# A nanobody against beta-phosphoglucomutase

The starting design is a nanobody that rests its CDR1 and CDR3 loops on a mostly helical surface of beta-phosphoglucomutase from Chloroflexota. Structures and outcomes here are computed rather than measured, so read every effect on binding as a prediction.

Target sequence: MAIKAFIFDLDGVITDTVEYHFLSWKRVTDEEGIPFTREENEHLRGLSRREALNRILKGRPVDETVAQQWMTRKNDYYLAYVERFTSADRLPGVTETLETARDAGLRLAVASSSMNARLVLEKLDLLEMFAVVGDAYSVANTKPAPDVFIWAAGGLNVSVAEAVVFEDAEAGVEAALAAGCWTVGLGNAGVQRAHRVYAGLHEVQVSEILSQFATPQLTHE

Starting design: QVQLVESGGGLVQAGGSLRLSCAASGFRLRIFNIAWFRRAPGKEREFVAAIDGKDDSTFYTDSVKGRFTISRDHAKNTVSLQMNSLRPEDTAVYYCAATIGDNPRSTRYDYWGQGTRVTVSA

The predicted pose of the binder on its target:
């Protein structure tokens, strides 16, 4: 099967937002007198806003109305950081990889667990590079479920077997493998199950990806 | 490790110059407003200079205008304070701090450095 599509995770692949999520939760937790550390934030990577709050609370009872207010405040604080993003906030190698893939005729998508994926891509001046943007609103089940990658491949009108996923997190690699996509892991933490692993997109060459995953189609002749 | 680290402090004679640097590790300074503060012996911490994260506009306290210059290096992920024509009253521990302060009622600093000592001898 020839590769026809690249599907990118957003956070940790296209841009880095982990610290801004931490600062946003830290502001809410400071205001409410709840202990929260950067180390604890590492365990929140990839979680929904609600699941992150549940982990921060550690079983402390909170009225639902108050919990909703805290999640709204957290999101508002996070968006203040995102509002300042420009194309300078793309990770190394992102621009080059996307332009090379587009010029090679590949279809491009983002598949993110974030509710803010489209806004982030707009601020990065990348929204129009992607034919499909999958986000937390697109699917019922977030990573490590395969849903968002299957959804993105379908939106690009390609088979999952014709797509390569770029991911930096264990749950995302698991999702991509479960979807049946070729999978490239970025970084060192938890991506070792991917078919190939690189330190980041700055080390990826599109032509090598295409040749590595160019599997001959078997025909019944 | 996520942090701000100041460097470039030291001893200098009056009329001399120093260049302080504030380097971020683990995050990008580009979107932040960056400010320098100082604390002289026996005094409260006071504002010195700032550079706005949106348009790189600069601000200075009156006592340093024309002598100090704040600048940003995006490639190095640093902010610098060039201090010229130093006076003994500039003796202090200098701190850099970073924030996204676009809500006046809830503005606070997200990061503080540990400080670098500047001593200006007569």
């Amino acid at each position: 099967m020839a590769i026809k599509a690249f599907i990118f995770d957003l956070d940790g692949v296209i841009t880095d937002t982990v610290e801004y999520h931490f600062l946003s939760w830290k502001r809410v937790t400071d205001e409410e007198g709840i202990p929260f550390t950067r180390e604890e934030n590492e365990h929140l990577r990839g979680l929904s806003r609600r699941e992150a709050l549940n982990r921060i609370l550690k079983g402390r009872p909170v009225d639902e109305t108050v919990a909703q207010q805290w999640m709204t405040r957290k999101n508002d604080y996070y968006l203040a950081y995102v509002e300042r993003f420009t194309s300078a906030d793309r990770l190394p190698g992102v621009t080059e990889t996307l332009e090379t893939a587009r010029d090679a005729g590949l279809r491009l998508a983002v598949a993110s667990s974030s509710m803010n994926a489209r806004l982030v891509l707009e601020k990065l001046d990348l929204l129009e590079m992607f034919a499909v943007v999958g986000d937390a609103y697109s699917v019922a089940n977030t990573k490590p479920a395969p849903d968002v990658f299957i959804w993105a491949a379908g939106g690009l009108n390609v088979s999952v077997a014709e797509a390569v996923v770029f991911e930096d997190a264990e749950a995302g690699v698991e999702a991509a493998l479960a979807a049946g996509c070729w999978t490239v892991g970025l970084g060192n933490a938890g991506v070792q199950r991917a078919h190939r692993v690189y330190a980041g997109l700055h080390e990826v060459q599109v032509s090598e990806i295409l040749s590595q995953f160019a599997t001959p189609q078997l025909t019944h002749e | 490790q996520v942090q701000l680290v100041e460097s470039g402090g030291g001893l200098v004679q009056a009329g001399g110059s120093l260049r302080l640097s504030c380097a971020a590790s683990g995050f990008r300074l580009r979107i932040f407003n960056i400010a320098w503060f100082r604390r002289a012996p026996g005094k409260e911490r006071e504002f010195v200079a700032a550079i706005d994260g949106k348009d790189d506009s600069t601000f200075y306290t009156d006592s340093v205008k024309g002598r100090f210059t704040i600048s940003r290096d995006h490639a190095k992920n640093t902010v610098s304070l060039q201090m010229n024509s130093l006076r003994p009253e500039d003796t202090a521990v200098y701190y850099c701090a970073a924030t996204i302060g676009d809500n006046p009622r809830s503005t606070r600093y997200d990061y503080w450095g540990q400080g670098t000592r500047v001593t200006v001898s007569a």

Numbering runs sequentially along each chain, without an antibody scheme. In CDR1, Ile31 and Phe32 lie against target Tyr20 and Tyr81, while Arg28 and Arg30 reach the region around target Ala88. In CDR3, Ile100, Asp110 and Tyr111 span the surface from target Arg84 to Glu19. Lys54 of CDR2 also meets target Arg84, and framework Val2 touches target Glu19 and Arg38.

Each candidate is made from the baseline, the best design so far.

## CDR1 along the target's Tyr81 to Asp89 stretch

Problem: How does predicted binding shift, if at all, with Arg28→Tyr?

Solution: It shifts sharply downward. Arg28 hydrogen-bonds to the backbone of target Ala88, whereas the tyrosine candidate has no reliable pose. A rigid ring may be unable to reach that backbone as flexible arginine does. The starting design remains the baseline.

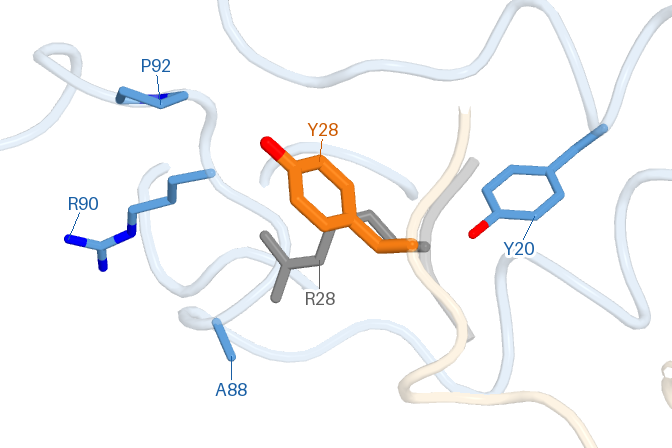
Arg28→Tyr, with the old side chain in gray, the new one in orange, and target Tyr20, Ala88, Arg90 and Pro92 in blue. Only one of the repeated predictions is pictured each time, with dashes for its possible hydrogen bonds; only those that persist from model to model count as bonds in the text.

Problem: Is the interaction likely to be reinforced by Ile31→Leu?

Solution: No, it is predicted to be badly undermined. Ile31 nestles among target Tyr20, Tyr81, Arg84 and Phe85 and makes a backbone hydrogen bond to Arg84. With leucine, the binder's placement becomes uncertain. Both residues are hydrophobic and equal in size, so the position of the branch probably matters.

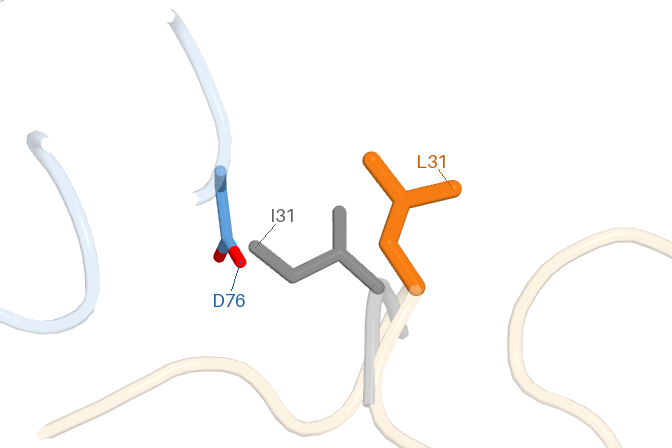
Ile31→Leu, with the old binder laid onto the new pose and target Asp76 drawn.

Problem: If Arg30→Lys and Ser106→Met were the only differences from the baseline, would binding remain the same?

Solution: No, a large decrease is expected. Arg30 forms a salt bridge with target Asp89, hydrogen-bonds to the Arg84 backbone and touches Thr86 and Ala88. Binder Ser106 has no lasting contact. The candidate yields no trustworthy pose. Lysine keeps the charge but may be unable to serve both polar partners, although either substitution could be responsible.

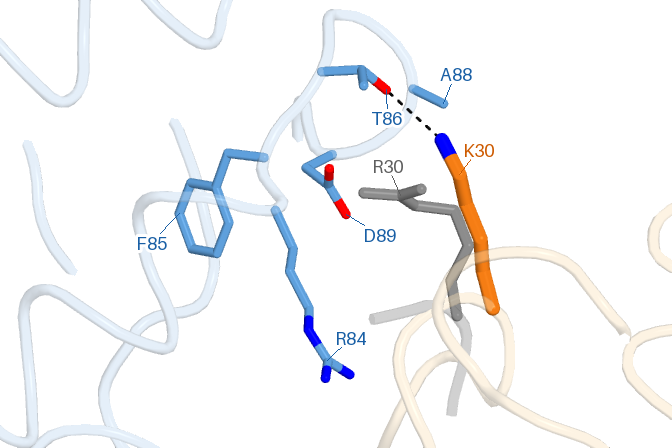
Arg30→Lys beside target Arg84, Phe85, Thr86, Ala88 and Asp89.

Problem: Is binding better after Arg30→Leu, or not?

Solution: It is not; predicted binding is far worse. Leucine's side chain can supply neither the salt bridge to target Asp89 nor the hydrogen bond to the Arg84 backbone, and no dependable pose emerges. This lone substitution suggests that arginine's polar tip helps anchor CDR1.

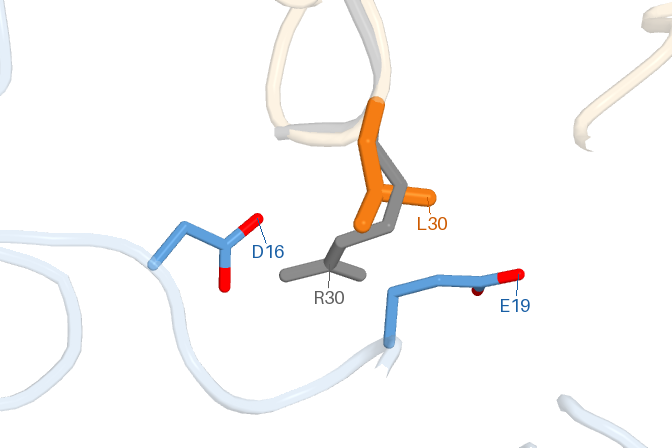
Arg30→Leu, with the old binder overlaid on the new pose and target Asp16 and Glu19 drawn.

## The end of CDR3 and the target's Leu23

Problem: Would the nanobody bind better or worse after Tyr111→Lys?

Solution: Much worse, by prediction. Tyr111 hydrogen-bonds to target Glu19 and rests against both Glu19 and Leu23. Lysine could in principle pair with the glutamate, yet the candidate cannot be placed with confidence. Opposite charge alone seems a poor replacement for the ring.

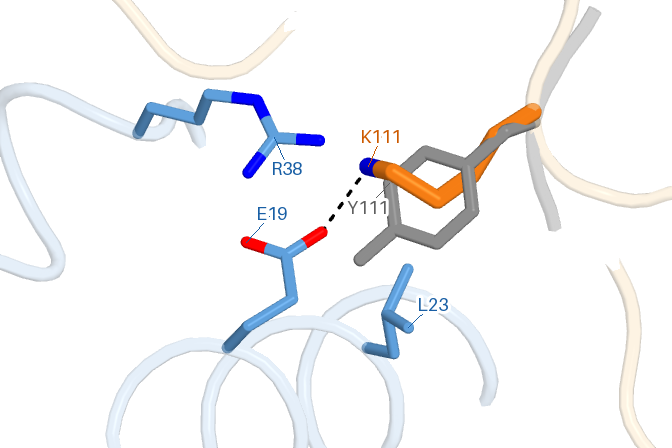
Tyr111→Lys near target Glu19, Leu23 and Arg38.

Problem: Which way, if any, does binding move with Asp110→Ile?

Solution: Computed binding moves steeply downward. Asp110 touches target Leu23 and hydrogen-bonds to Tyr81. Isoleucine might suit the leucine, but its side chain cannot make that bond, which may be why the pose becomes unreliable.

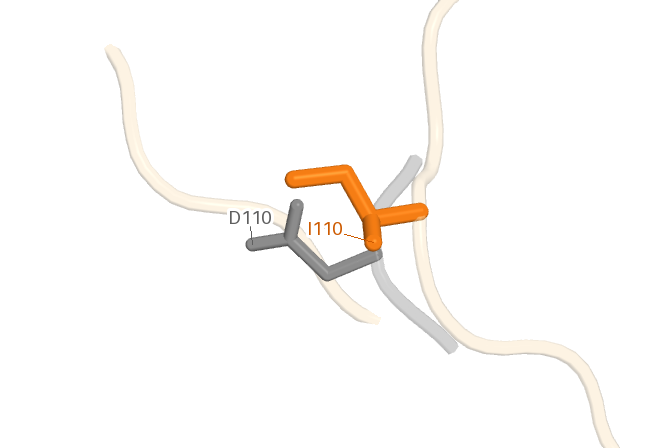
Asp110→Ile, with the old binder laid onto the new pose and no target residue close enough to draw.

## CDR1 and CDR2 around the target's Tyr20 and Arg84

Problem: Are Phe27→Leu and Phe32→Tyr together likely to reinforce the interaction?

Solution: No, the modelled interaction is greatly weakened. In the baseline, Phe27 only grazes target Glu19, while Phe32 sits against target Tyr20 and Tyr81. The candidate's contacts are too uncertain to read. An added hydroxyl may fit poorly among those rings, but its effect cannot be separated from the loss of Phe27.

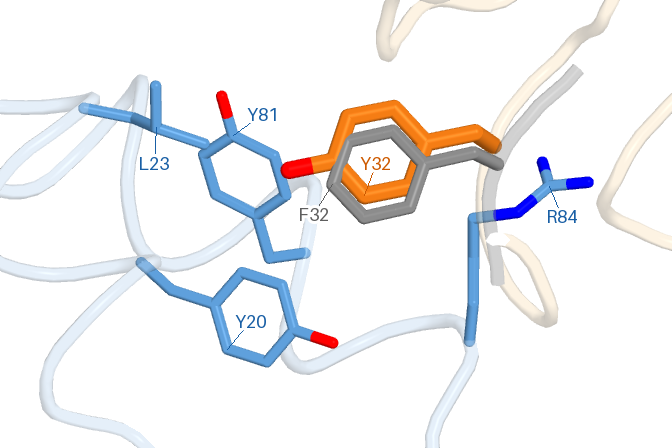
Phe32→Tyr among target Tyr20, Leu23, Tyr81 and Arg84.

Problem: With Lys54→Tyr as the only change, would binding stay the same?

Solution: No, it is predicted to fall a long way. Lys54 lies against target Arg84, and the tyrosine candidate finds no convincing pose. The ring may be too bulky here, though the original contact does not explain so large a loss. The baseline is still the starting design.

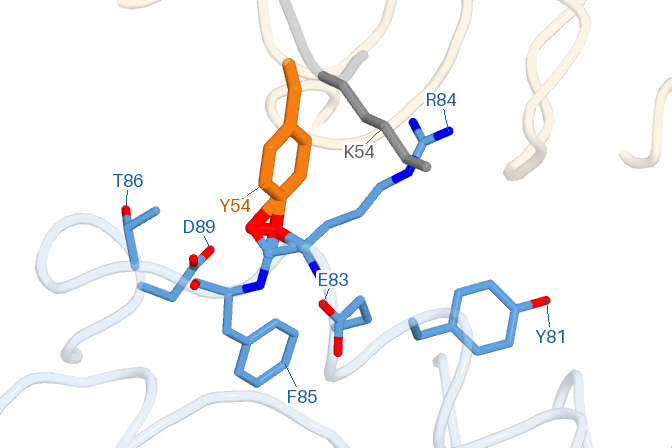
Lys54→Tyr with target Tyr81, Glu83, Arg84, Phe85, Thr86 and Asp89.

## CDR3 and CDR1 facing the target's charged residues

Problem: Does Thr107→Gly make binding better, or not?

Solution: Better, yes, according to the prediction. Neither residue keeps a contact with the target, but neighbouring binder Arg108 now settles against target Arg27, despite their like charges. Glycine's backbone freedom may let CDR3 adjust its shape. Gly107 joins the baseline.

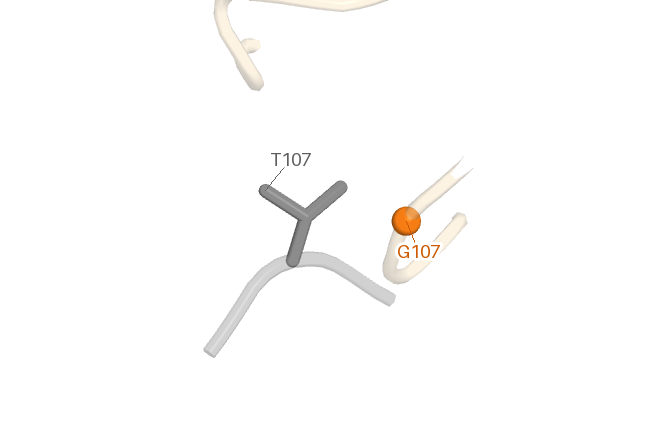
Thr107→Gly, with no target residue near enough to be shown.

Problem: Would binding be better or worse after Asn33→Asp together with Tyr111→His?

Solution: It is predicted to be better. Asp33 makes a salt bridge with target Arg84, where asparagine made a hydrogen bond. His111 keeps tyrosine's hydrogen bond to target Glu19 and its packing with Glu19 and Leu23. Elsewhere, binder Phe27 gains packing with target Glu19, and binder Phe32 with target Leu23. Binder Ile100 loses a backbone hydrogen bond to target Arg84, and binder Asp110 loses packing with target Tyr81.

The new charge pair is a plausible source of the gain, but neither substitution is tested alone. Both are carried forward with Gly107.

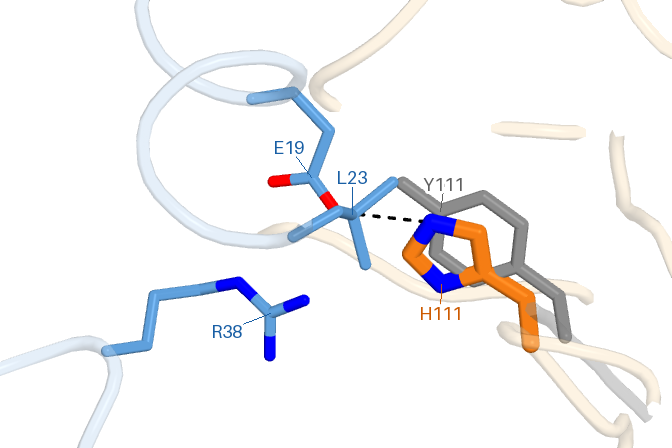
Tyr111→His beside target Glu19, Leu23 and Arg38.

Problem: How does binding shift, if at all, with Arg30→Phe and Asp33→Gln?

Solution: Predicted binding shifts far downward. The baseline's salt bridges from Arg30 to target Asp89 and from Asp33 to target Arg84 are impossible with these neutral side chains, and the binder has no credible placement. Either loss could account for the result, and neither substitution is kept.

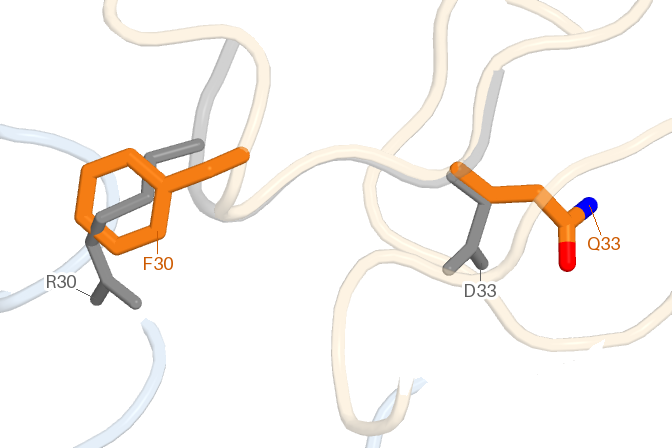
Arg30→Phe and Asp33→Gln, with the old binder superposed on the new pose and no target residue close enough to draw.

Problem: Is Phe27→Lys likely to strengthen the interaction?

Solution: No, it is expected to weaken it severely. Phe27 now rests on target Glu19, and lysine leaves the pose in doubt despite its complementary charge. The ring may also support the shape of CDR1. Phe27 stays.

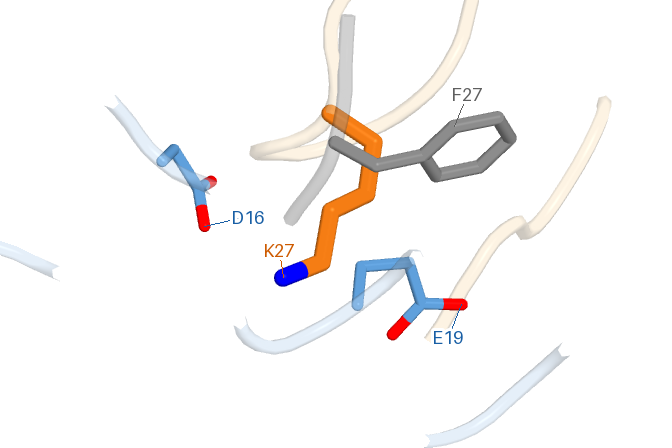
Phe27→Lys near target Asp16 and Glu19.

## The two ends of CDR3

Problem: If the baseline changed only by Gly101→Arg and His111→Gln, would binding hold steady?

Solution: No, modelled binding drops heavily. Gly101 just brushes target Arg84, whereas Arg101 brings a positive charge close to target Arg27. Gln111 retains the hydrogen bond to target Glu19 but lacks histidine's packing with Glu19 and Leu23. Repulsion, lost packing or both may be responsible. The baseline is unchanged.

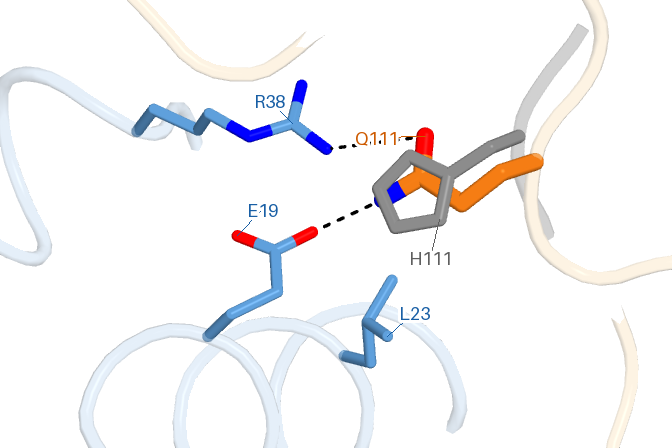
His111→Gln with target Glu19, Leu23 and Arg38.

Problem: Is binding better after Ile100→Val, or not?

Solution: Yes, predicted binding is better. Ile100 contacts target Tyr81 and Arg84. Valine keeps both and also meets Ala80, as isoleucine did in the starting design. One carbon smaller but still branched next to the backbone, it may sit more snugly on the helix. Val100 is kept.

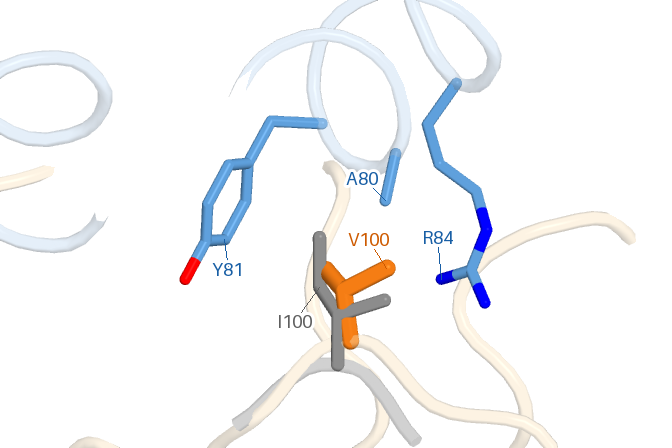
Ile100→Val against target Ala80, Tyr81 and Arg84.

## The whole interface

The best design combines Asn33→Asp, Ile100→Val, Thr107→Gly and Tyr111→His. It is predicted to bind far better than the starting design, and its interface is modelled with confidence.

Final design: QVQLVESGGGLVQAGGSLRLSCAASGFRLRIFDIAWFRRAPGKEREFVAAIDGKDDSTFYTDSVKGRFTISRDHAKNTVSLQMNSLRPEDTAVYYCAATVGDNPRSGRYDHWGQGTRVTVSA

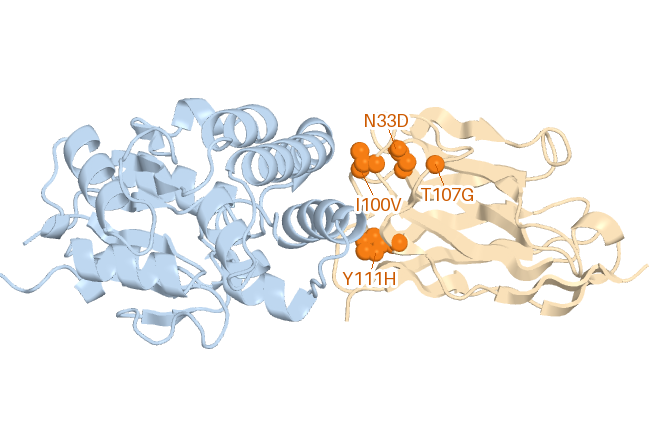
The final complex, with the target pale blue, the binder pale orange and the side chains that differ from the start as orange spheres.

The predictions favor a closely fitted hydrophobic centre: binder Ile31 and Phe32 on target Tyr20 and Tyr81, with compact Val100 beside target Ala80, Tyr81 and Arg84. Around it, they favor binder Arg28 for the target's Ala88 backbone, binder Arg30 for target Asp89, binder Asp110 for target Tyr81, and binder Lys54 against target Arg84.

They also favor flexible glycine at binder position 107, phenylalanine at 27 and, as a pair, an acid at 33 facing target Arg84 with a hydrogen-bonding ring at 111 facing target Glu19.

On these predictions, avoid trading the polar contacts at binder positions 28, 30 and 110 for hydrophobic or aromatic side chains, moving the branch at 31, putting tyrosine at 54, or using lysine at 27 or 111 merely because a glutamate is near. A new positive charge beside target Arg27 is also suspect, though it appears only in a paired substitution.